# Design review: a nanobody against an HTH domain-containing protein

The target is an HTH domain-containing protein from a Bacteroidales bacterium.

Target sequence: MPGLKYINRLSQLDRLIKFQCTGTSKDLASKLGISERQLFYYLSDLRELGADIRFNLFKKTYEYVKDYELHFF

Starting nanobody, numbered sequentially along the chain: QVQLVESGGGLVQAGDSLRLSCAASGRTSGLDAMGWFRQAPGKERERVASIDLGGGSTDYADSVKGRFTISRDNAKRTLYLQMNTLKPEDTAVYYCAAASLNYGIYWGQGTQVTVSS

Here is the predicted structure of the unmutated complex.
């Protein structure tokens, strides 16, 4: 199911951001098994869903600026 | 498939130390990260500390850096949070959490930490 694969990837991204265990964009793309270009589309989609995401240069991780709960239904 | 049980919370005074424990059971071999989160009354839940189970690197919220230490035992079934120099603003319910990239996030029921002046 094409929608299920997308939902799973978005959920995996959410989990790593929530724990601040992503690494750089290259690290995160590798962990998810996708390209950096695909990763940036997923990050953009999370932002459109209301997430406030920044990259923390000192910690070398993406993080939610404030608590965020991903919901699909 | 993964159960997390916190212990070690309680009422302490400012400046005291407290050690939280989280016993993990079930299929723990597939976990990618573990961490501690907290939620004070009327506030959003926030990450306190986390450990990347792949590389072992740790990270801390700025508000606890230098005071709190996350660690695991050699069996890697117990997660700890050593909390030193506690402040009233550390008062919260503390949750152990574990993430599996493929299966989701597992949450404990929480343990109350109350720090009085």
């Amino acid at each position: 199911m094409p929608g299920l694969k997308y939902i799973n990837r978005l959920s995996q991204l959410d989990r790593l951001i929530k724990f601040q265990c992503t690494g750089t964009s290259k690290d995160l793309a590798s962990k998810l098994g996708i390209s950096e270009r695909q990763l940036f589309y997923y990050l953009s989609d999370l932002r459109e869903l209301g997430a406030d995401i920044r990259f923390n240069l000192f910690k070398k991780t993406y993080e939610y600026v404030k608590d965020y709960e991903l919901h699909f239904f | 498939q993964v159960q997390l049980v916190e212990s070690g919370g309680g009422l302490v005074q400012a400046g005291d130390s407290l050690r939280l424990s989280c016993a993990a059971s079930g299929r723990t071999s597939g976990l990618d990260a573990m961490g501690w989160f907290r939620q004070a009354p009327g506030k959003e839940r926030e990450r306190v500390a986390s450990i990347d189970l792949g590389g072992g690197s740790t990270d801390y919220a700025d508000s606890v850096k230098g005071r709190f230490t996350i660690s695991r035992d050699n069996a890697k079934r117990t997660l700890y949070l050593q909390m030193n120099t506690l402040k009233p603003e550390d008062t919260a319910v503390y949750y152990c959490a574990a993430a599996s990239l493929n299966y989701g996030i597992y949450w404990g029921q929480g343990t109350q930490v109350t720090v009085s002046s």

Nothing here rests on measurement; all structures and outcomes are predictions.

## The binder's three CDR loops

The first design puts aspartate in place of Gly104 and valine in place of Ile105, both in CDR3. The starting nanobody, the incumbent for now, has no reliable placement on the target, so its contacts are unknown. The predicted outcome is a loss of binding. The variant is also unplaced, and the added charge cannot be separated from the shortened hydrophobic side chain.

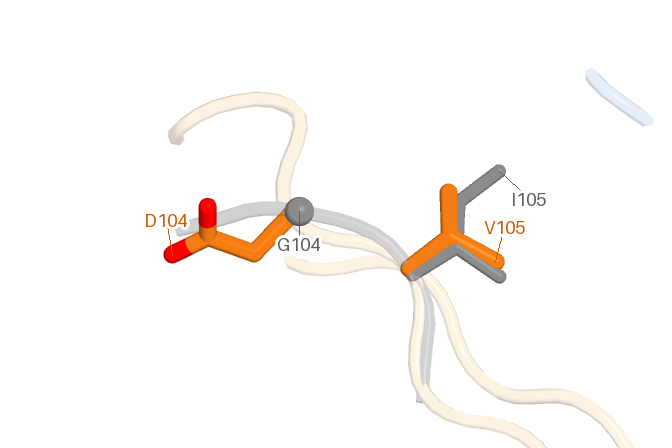
Aspartate for Gly104 and valine for Ile105, with the old binder overlaid on the new pose; old side chains are gray, new ones orange and target residues blue, though none is near enough to appear here. Dashes in these pictures mark polar contacts in a single prediction; the discussion ignores those that don't recur across predictions.

Arginine in place of Ser50 brings a long, positive side chain to CDR2 of the starting nanobody. The computed call on binding is unfavorable. No dependable binding mode emerges, so there are no contacts to explain it.

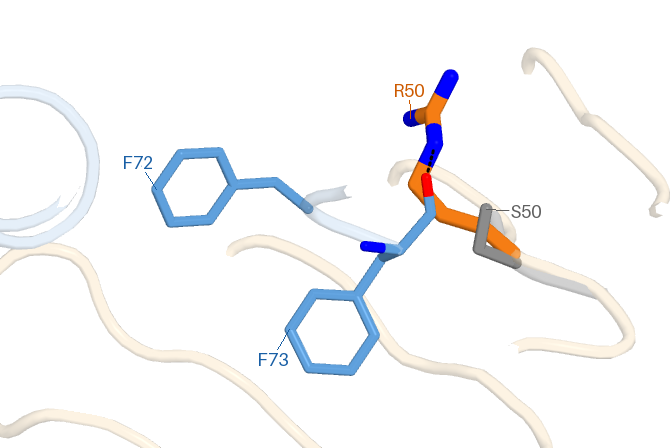
Arginine for Ser50, with target Phe72 and Phe73, the old binder overlaid on the new pose.

The next design has valine in place of Asp52 and tyrosine in place of Asp59 in CDR2, plus serine in place of Asn102 in CDR3. With these edits, the nanobody becomes a weaker binder in the prediction. Trading two acids for more hydrophobic residues leaves its position unresolved, and no single edit can be blamed.

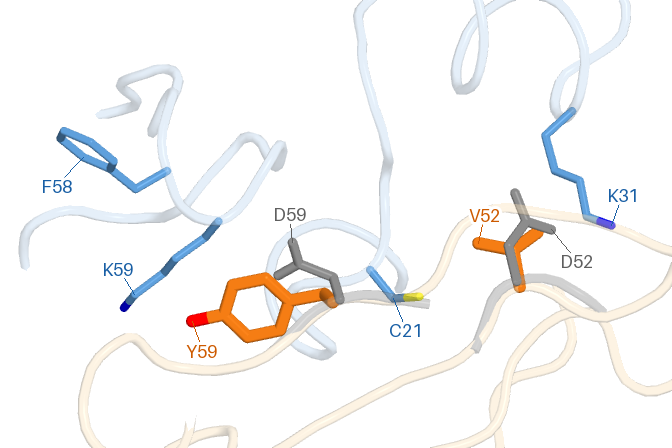
Valine for Asp52 and tyrosine for Asp59, with target Cys21, Lys31, Phe58 and Lys59, the old binder overlaid on the new pose.

Tyrosine in place of Ser50 adds a ring to CDR2, while phenylalanine in place of Tyr103 removes a hydroxyl from CDR3. The outcome is no real change in predicted binding. Contacts can now be read: Tyr50 rests against target Cys21, and Phe103 grazes target Arg15. They bring no overall advantage, and neither edit is kept.

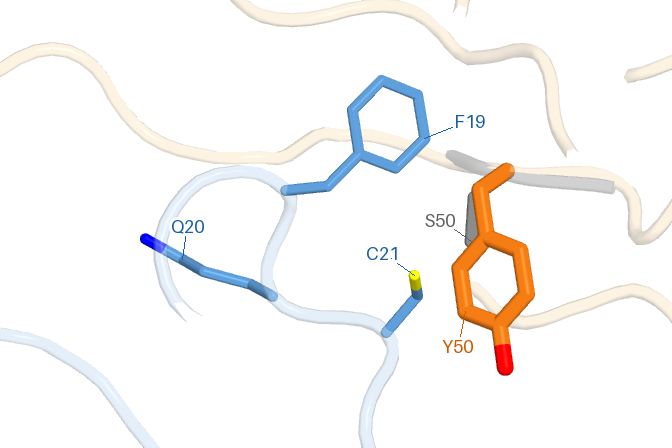
Tyrosine for Ser50, with target Phe19, Gln20 and Cys21, the old binder overlaid on the new pose.

Threonine in place of Gly35 adds a branched side chain at the end of CDR1. For predicted binding, the verdict is unfavorable. The position may have little room to spare, though without a trustworthy complex that remains a guess.

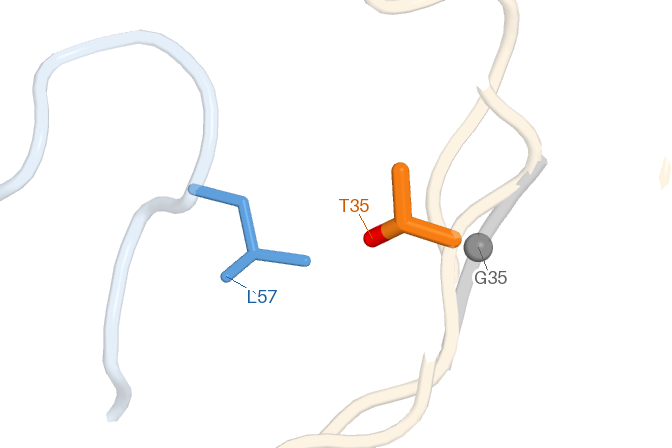
Threonine for Gly35, with target Leu57, the old binder overlaid on the new pose.

Once lysine is introduced in place of Ala33, also in CDR1, the nanobody is expected to bind more weakly. Its placement stays uncertain, so it is unclear whether the extra length or the charge is responsible.

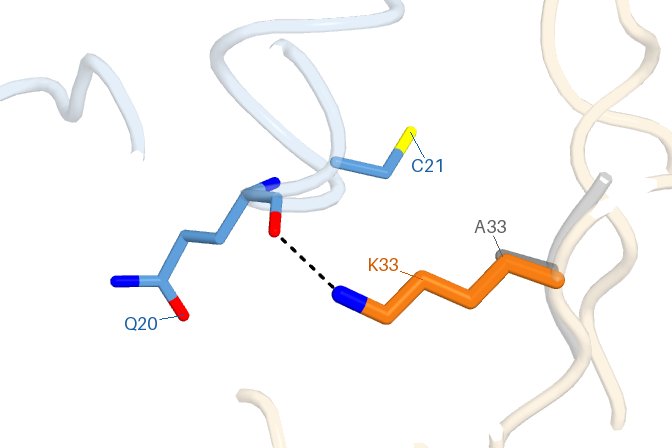
Lysine for Ala33, with target Gln20 and Cys21, the old binder overlaid on the new pose.

Arginine in place of Ile105 makes a hydrophobic CDR3 position positive. The modelled result is a loss of binding, again with no clear docking. Together with the earlier valine design, this suggests that isoleucine's nonpolar bulk is useful here. The starting nanobody remains the incumbent.

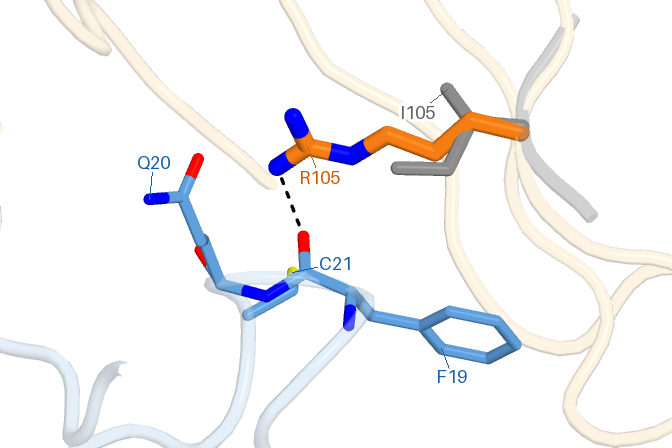
Arginine for Ile105, with target Phe19, Gln20 and Cys21, the old binder overlaid on the new pose.

## CDR3 and its neighbours

Methionine in place of Ala99 and threonine in place of Tyr103 redistribute bulk within CDR3, where neither old residue has assignable contacts. The call on predicted binding is favorable, and this design becomes the incumbent. The nanobody now sits in a defined position, with Met99 against target Arg15 and Phe19 and Thr103 just brushing that arginine. A flexible, nonpolar methionine plausibly suits both the aromatic ring and the arginine's aliphatic stem, although removing the tyrosine may also contribute.

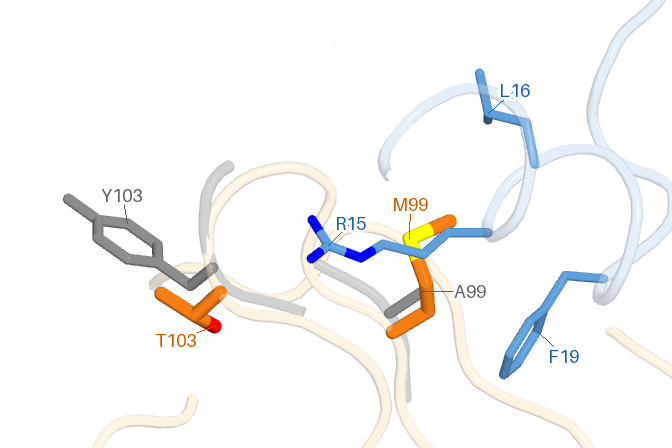
Methionine for Ala99 and threonine for Tyr103, with target Arg15, Leu16 and Phe19.

The next design puts methionine in place of Ser50, which hydrogen-bonds to the backbone of target Phe19, and phenylalanine in place of Met99, which lies against target Arg15 and Phe19. So edited, the nanobody becomes a far weaker binder in the model. It no longer settles on the site. Methionine cannot replace serine's hydrogen bond, and a rigid ring may not fit where a flexible chain does; either could explain the drop.

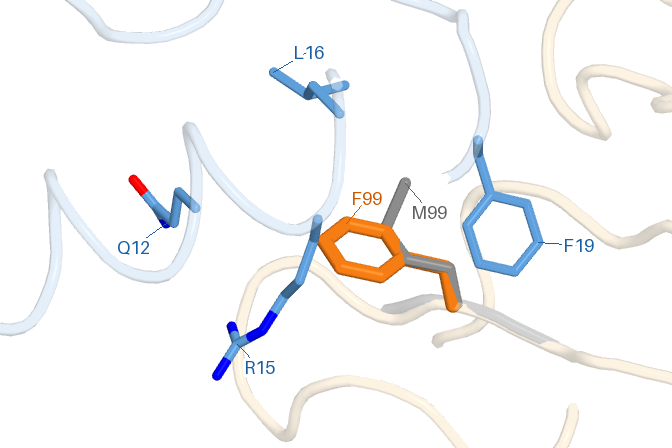
Phenylalanine for Met99, overlaid on the earlier pose, with target Gln12, Arg15, Leu16 and Phe19.

Asparagine in place of Asp52 and aspartate in place of Thr103 move a negative charge from CDR2 to CDR3. Asp52 has no lasting contact, and Thr103 only skims target Arg15. The outcome is essentially unchanged predicted binding, and the incumbent stays. Asn52 remains unengaged, while Asp103 skims the arginine without forming a salt bridge, probably because it sits too far out.

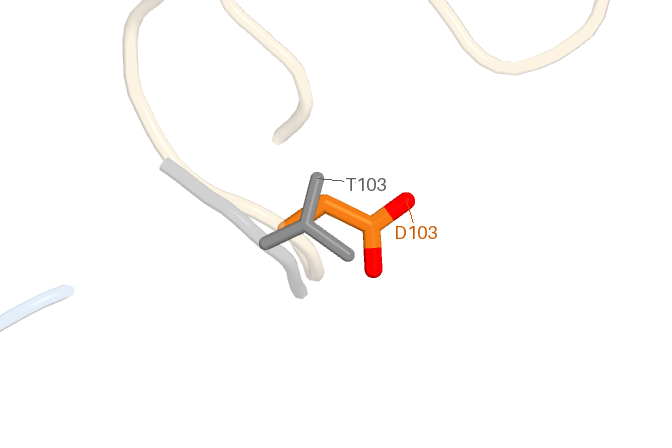
Aspartate for Thr103, with no target residue near enough to draw.

Methionine in place of Gly35 and valine in place of Ser100 enlarge two residues that lightly touch target Phe19 and Arg15, respectively. The computed verdict on binding is strongly unfavorable, and the binding mode dissolves. Crowding at binder position 35 would fit the earlier threonine result too, but the valine may share the blame.

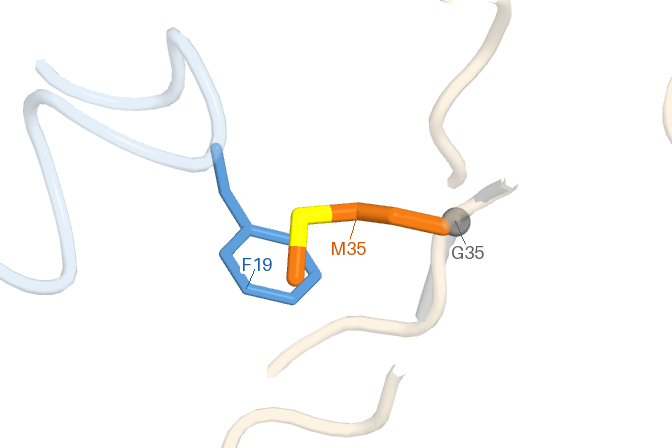
Methionine for Gly35, overlaid on the earlier pose, with target Phe19.

## The target's Gln20 loop and adjoining helix

Serine in place of Asp59 removes a CDR2 acid that makes only glancing contact with target Gln20 and Lys59. With this edit, the nanobody becomes a tighter binder in the prediction, and the design is the new incumbent. Ser59 hydrogen-bonds to target Gln20, while framework Glu44 stops packing against target Asp67. The aspartate forms no salt bridge with the lysine, so a small hydroxyl that pairs with the glutamine probably makes better use of the position.

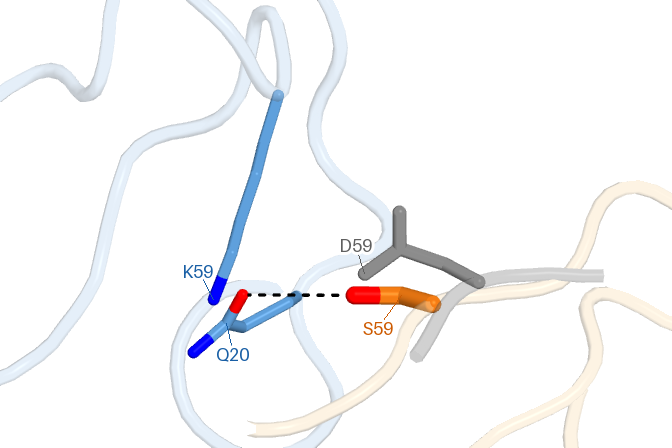
Serine for binder Asp59, with target Gln20 and Lys59.

Isoleucine in place of Leu101 shifts a branch point in CDR3. The leucine nestles against target Gln12 and Leu16, and its backbone hydrogen-bonds to target Arg15. The expected outcome is no real change in binding, so leucine stays. Ile101 keeps all of these contacts, suggesting tolerance for an aliphatic residue of equal size. Elsewhere, framework Arg45 loses salt bridges to target Asp67 and Glu69 but also escapes the like charge of target Lys18, changes that may partly cancel.

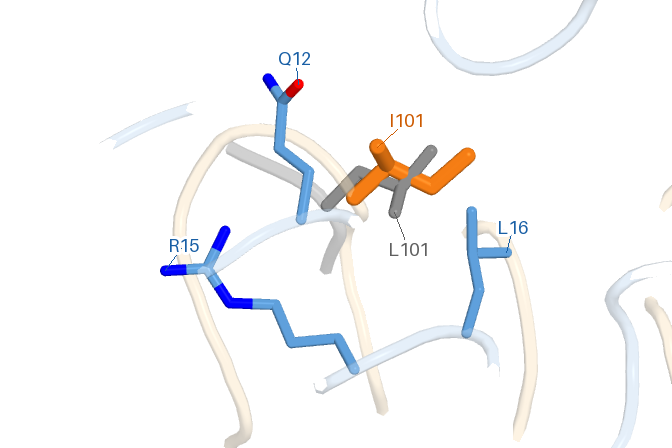
Isoleucine for Leu101, with target Gln12, Arg15 and Leu16.

## CDR1, CDR2 and the middle of CDR3

The next design combines tyrosine in place of Asp32 in CDR1 with arginine in place of Ser50 and aspartate in place of Gly55 in CDR2. Of the old residues, only Ser50 steadily engages the target, touching Phe19 and hydrogen-bonding to its backbone. The call on modelled binding is favorable, and all three edits pass into the incumbent.

Tyr32 lies against target Leu16 and hydrogen-bonds to target Lys31. Arg50 bonds to the backbone of target Phe19 and Gln20 and packs along Phe19 and Cys21, while binder Asp55 finds no regular partner. Framework Glu44 and Arg45 gain packing against target Asp67, and binder Ala33 loses its packing on target Phe19. The longer reach of Tyr32 and Arg50 probably helps, but neither is isolated. Arginine at 50 alone lowers the starting nanobody's predicted binding, so any benefit seems to depend on the surrounding edits.

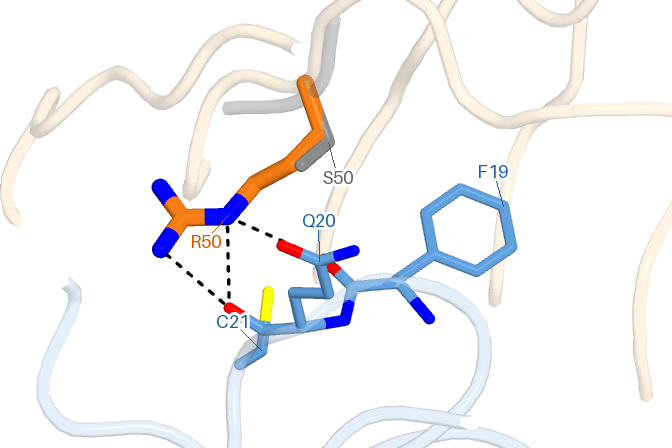
Arginine for Ser50, with target Phe19, Gln20 and Cys21.

Phenylalanine in place of Tyr32 comes with tryptophan in place of Leu101. The tyrosine contacts target Leu16 and Lys31, and the leucine contacts target Gln12, Arg15 and Leu16. Once both edits are in, the nanobody is predicted to bind much more weakly, and its placement becomes unreliable. Phenylalanine lacks the hydroxyl for bonding to the lysine, and tryptophan may overfill a space that accepts leucine or isoleucine. Their shares of the loss are unknown.

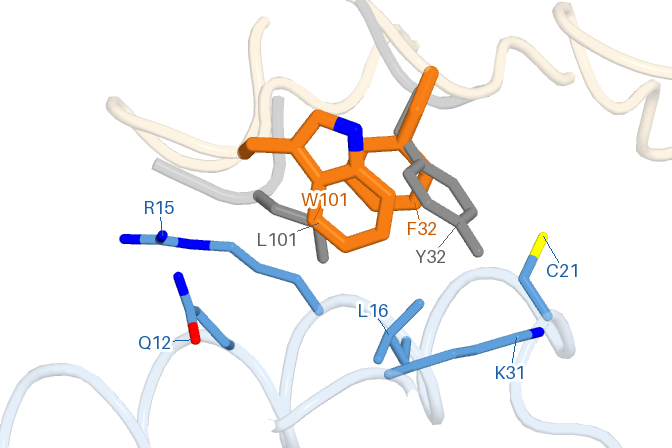
Tryptophan for Leu101 and phenylalanine for Tyr32, overlaid on the earlier pose, with target Gln12, Arg15, Leu16, Cys21 and Lys31.

Another design has lysine in place of Tyr32, serine in place of Arg50 and aspartate in place of Ser100. In the incumbent, Tyr32 spans target Leu16 and Lys31, Arg50 runs along target Phe19 to Cys21, and Ser100 grazes target Arg15. The outcome is a predicted loss of binding.

Lys32 now sits near the like charge of target Lys31, Ser50 holds only target Phe19, and Asp100 gains no salt bridge. Binder Ala33 and Asp52 pick up packing on target Phe19 and Cys21, respectively. In the framework, Glu44 exchanges its hydrogen bond to the backbone of target Asp67 for a close approach between their negative charges, and Arg45 parts from target Asp67 and Lys18. Repulsion and the shorter reach at position 50 are plausible causes, though they cannot be separated.

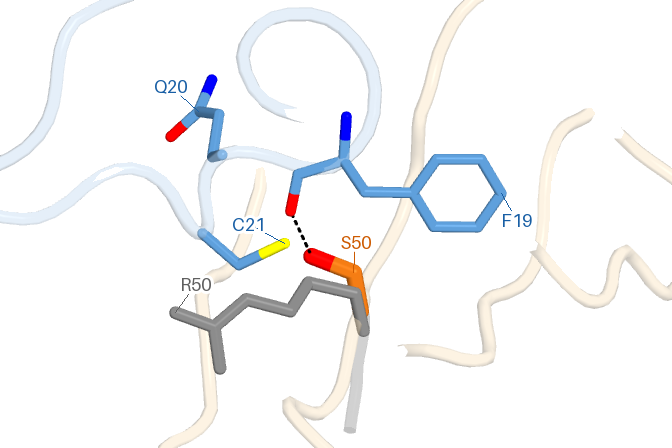
Serine for Arg50, with target Phe19, Gln20 and Cys21.

Aspartate in place of Gly56 adds an acid at a CDR2 position with no persistent target contact. The predicted effect on binding is neutral, and the edit is not kept. Asp56 is equally unengaged, probably lying outside the interface.

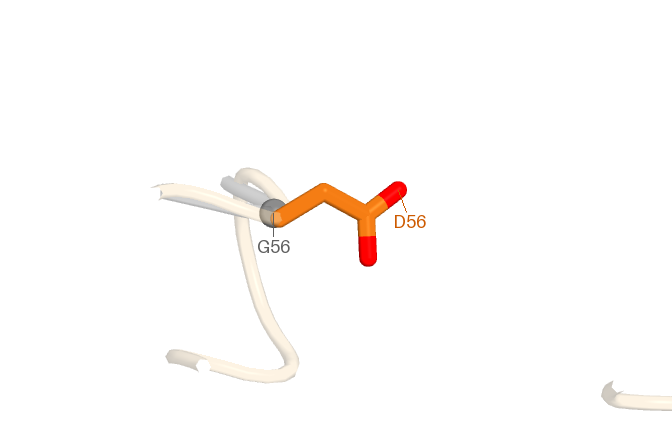
Aspartate for Gly56, with no target residue near enough to draw.

Arginine in place of Leu101 and tryptophan in place of Gly104 both alter CDR3. The leucine rests on target Gln12 and Leu16 and bonds through its backbone to target Arg15, which the glycine only just reaches. With this pair, the nanobody becomes a far weaker binder by prediction, and no credible complex remains. Arg101 may be repelled by the target arginine, and tryptophan may crowd or distort the loop. The earlier design carrying Asp104 also fares poorly, but neither tests that glycine alone.

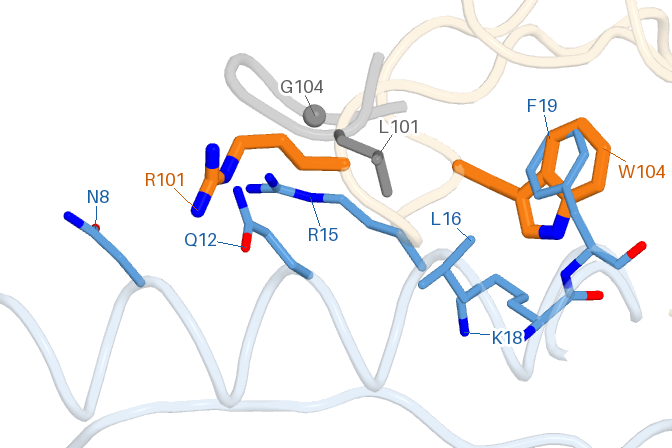
Arginine for Leu101 and tryptophan for Gly104, overlaid on the earlier pose, with target Asn8, Gln12, Arg15, Leu16, Lys18 and Phe19.

## The whole interface

The best design overall carries Tyr32, Arg50, Asp55, Ser59, Met99 and Thr103. Its predicted binding is far better than the starting nanobody's, and its interface is modelled with confidence.

Final sequence: QVQLVESGGGLVQAGDSLRLSCAASGRTSGLYAMGWFRQAPGKERERVARIDLGDGSTSYADSVKGRFTISRDNAKRTLYLQMNTLKPEDTAVYYCAAMSLNTGIYWGQGTQVTVSS

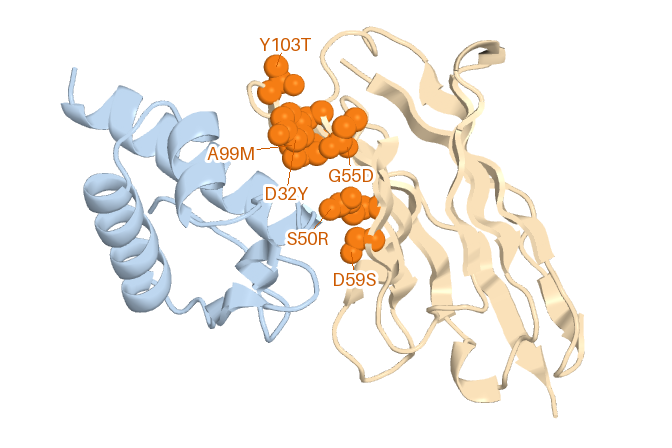
The final complex, with the target pale blue, the binder pale orange and side chains that differ from the start as orange spheres.

The predictions favor a nonpolar cover over the target helix from Gln12 to Phe19. Binder Phe37, Ala97, Met99 and Ile105 gather around target Phe19, while Tyr32, Met99 and Leu101 cover target Leu16. The preferred CDR3 side chains are moderate in size and nonaromatic: methionine at 99, leucine or isoleucine at 101, and isoleucine at 105.

Around that core, they favor hydrogen-bonding partners. Serine at binder position 59, paired with target Gln20, is the only predicted gain traced to a single edit. Tyr32 reaching target Lys31 and Arg50 reaching the target backbone are supported as part of a group, with Met99, Thr103 and Ser59 already present. Binder Asn102 also bonds to target Gln12.

The framework takes part too, although no edit tests it. Binder Arg47 engages target Phe19 and Gln20, Glu44 contacts target Asp67, and Arg45 forms salt bridges with target Asp67 and Glu69. Binder Asp62 and the backbone of Tyr60 hold target Lys59.

The predictions disfavor designs that replace binder Gly35 or Gly104, put aromatic rings at 99 or 101, or add positive charge at 32, 33, 101 or 105. Much of that evidence comes from combined edits or unplaced designs, so it calls for caution rather than firm rules. Acids at binder positions 100 and 103 form no salt bridge with target Arg15, and those at 55 and 56 find no steady partner, so the modelled interface gives little reason to add charge there.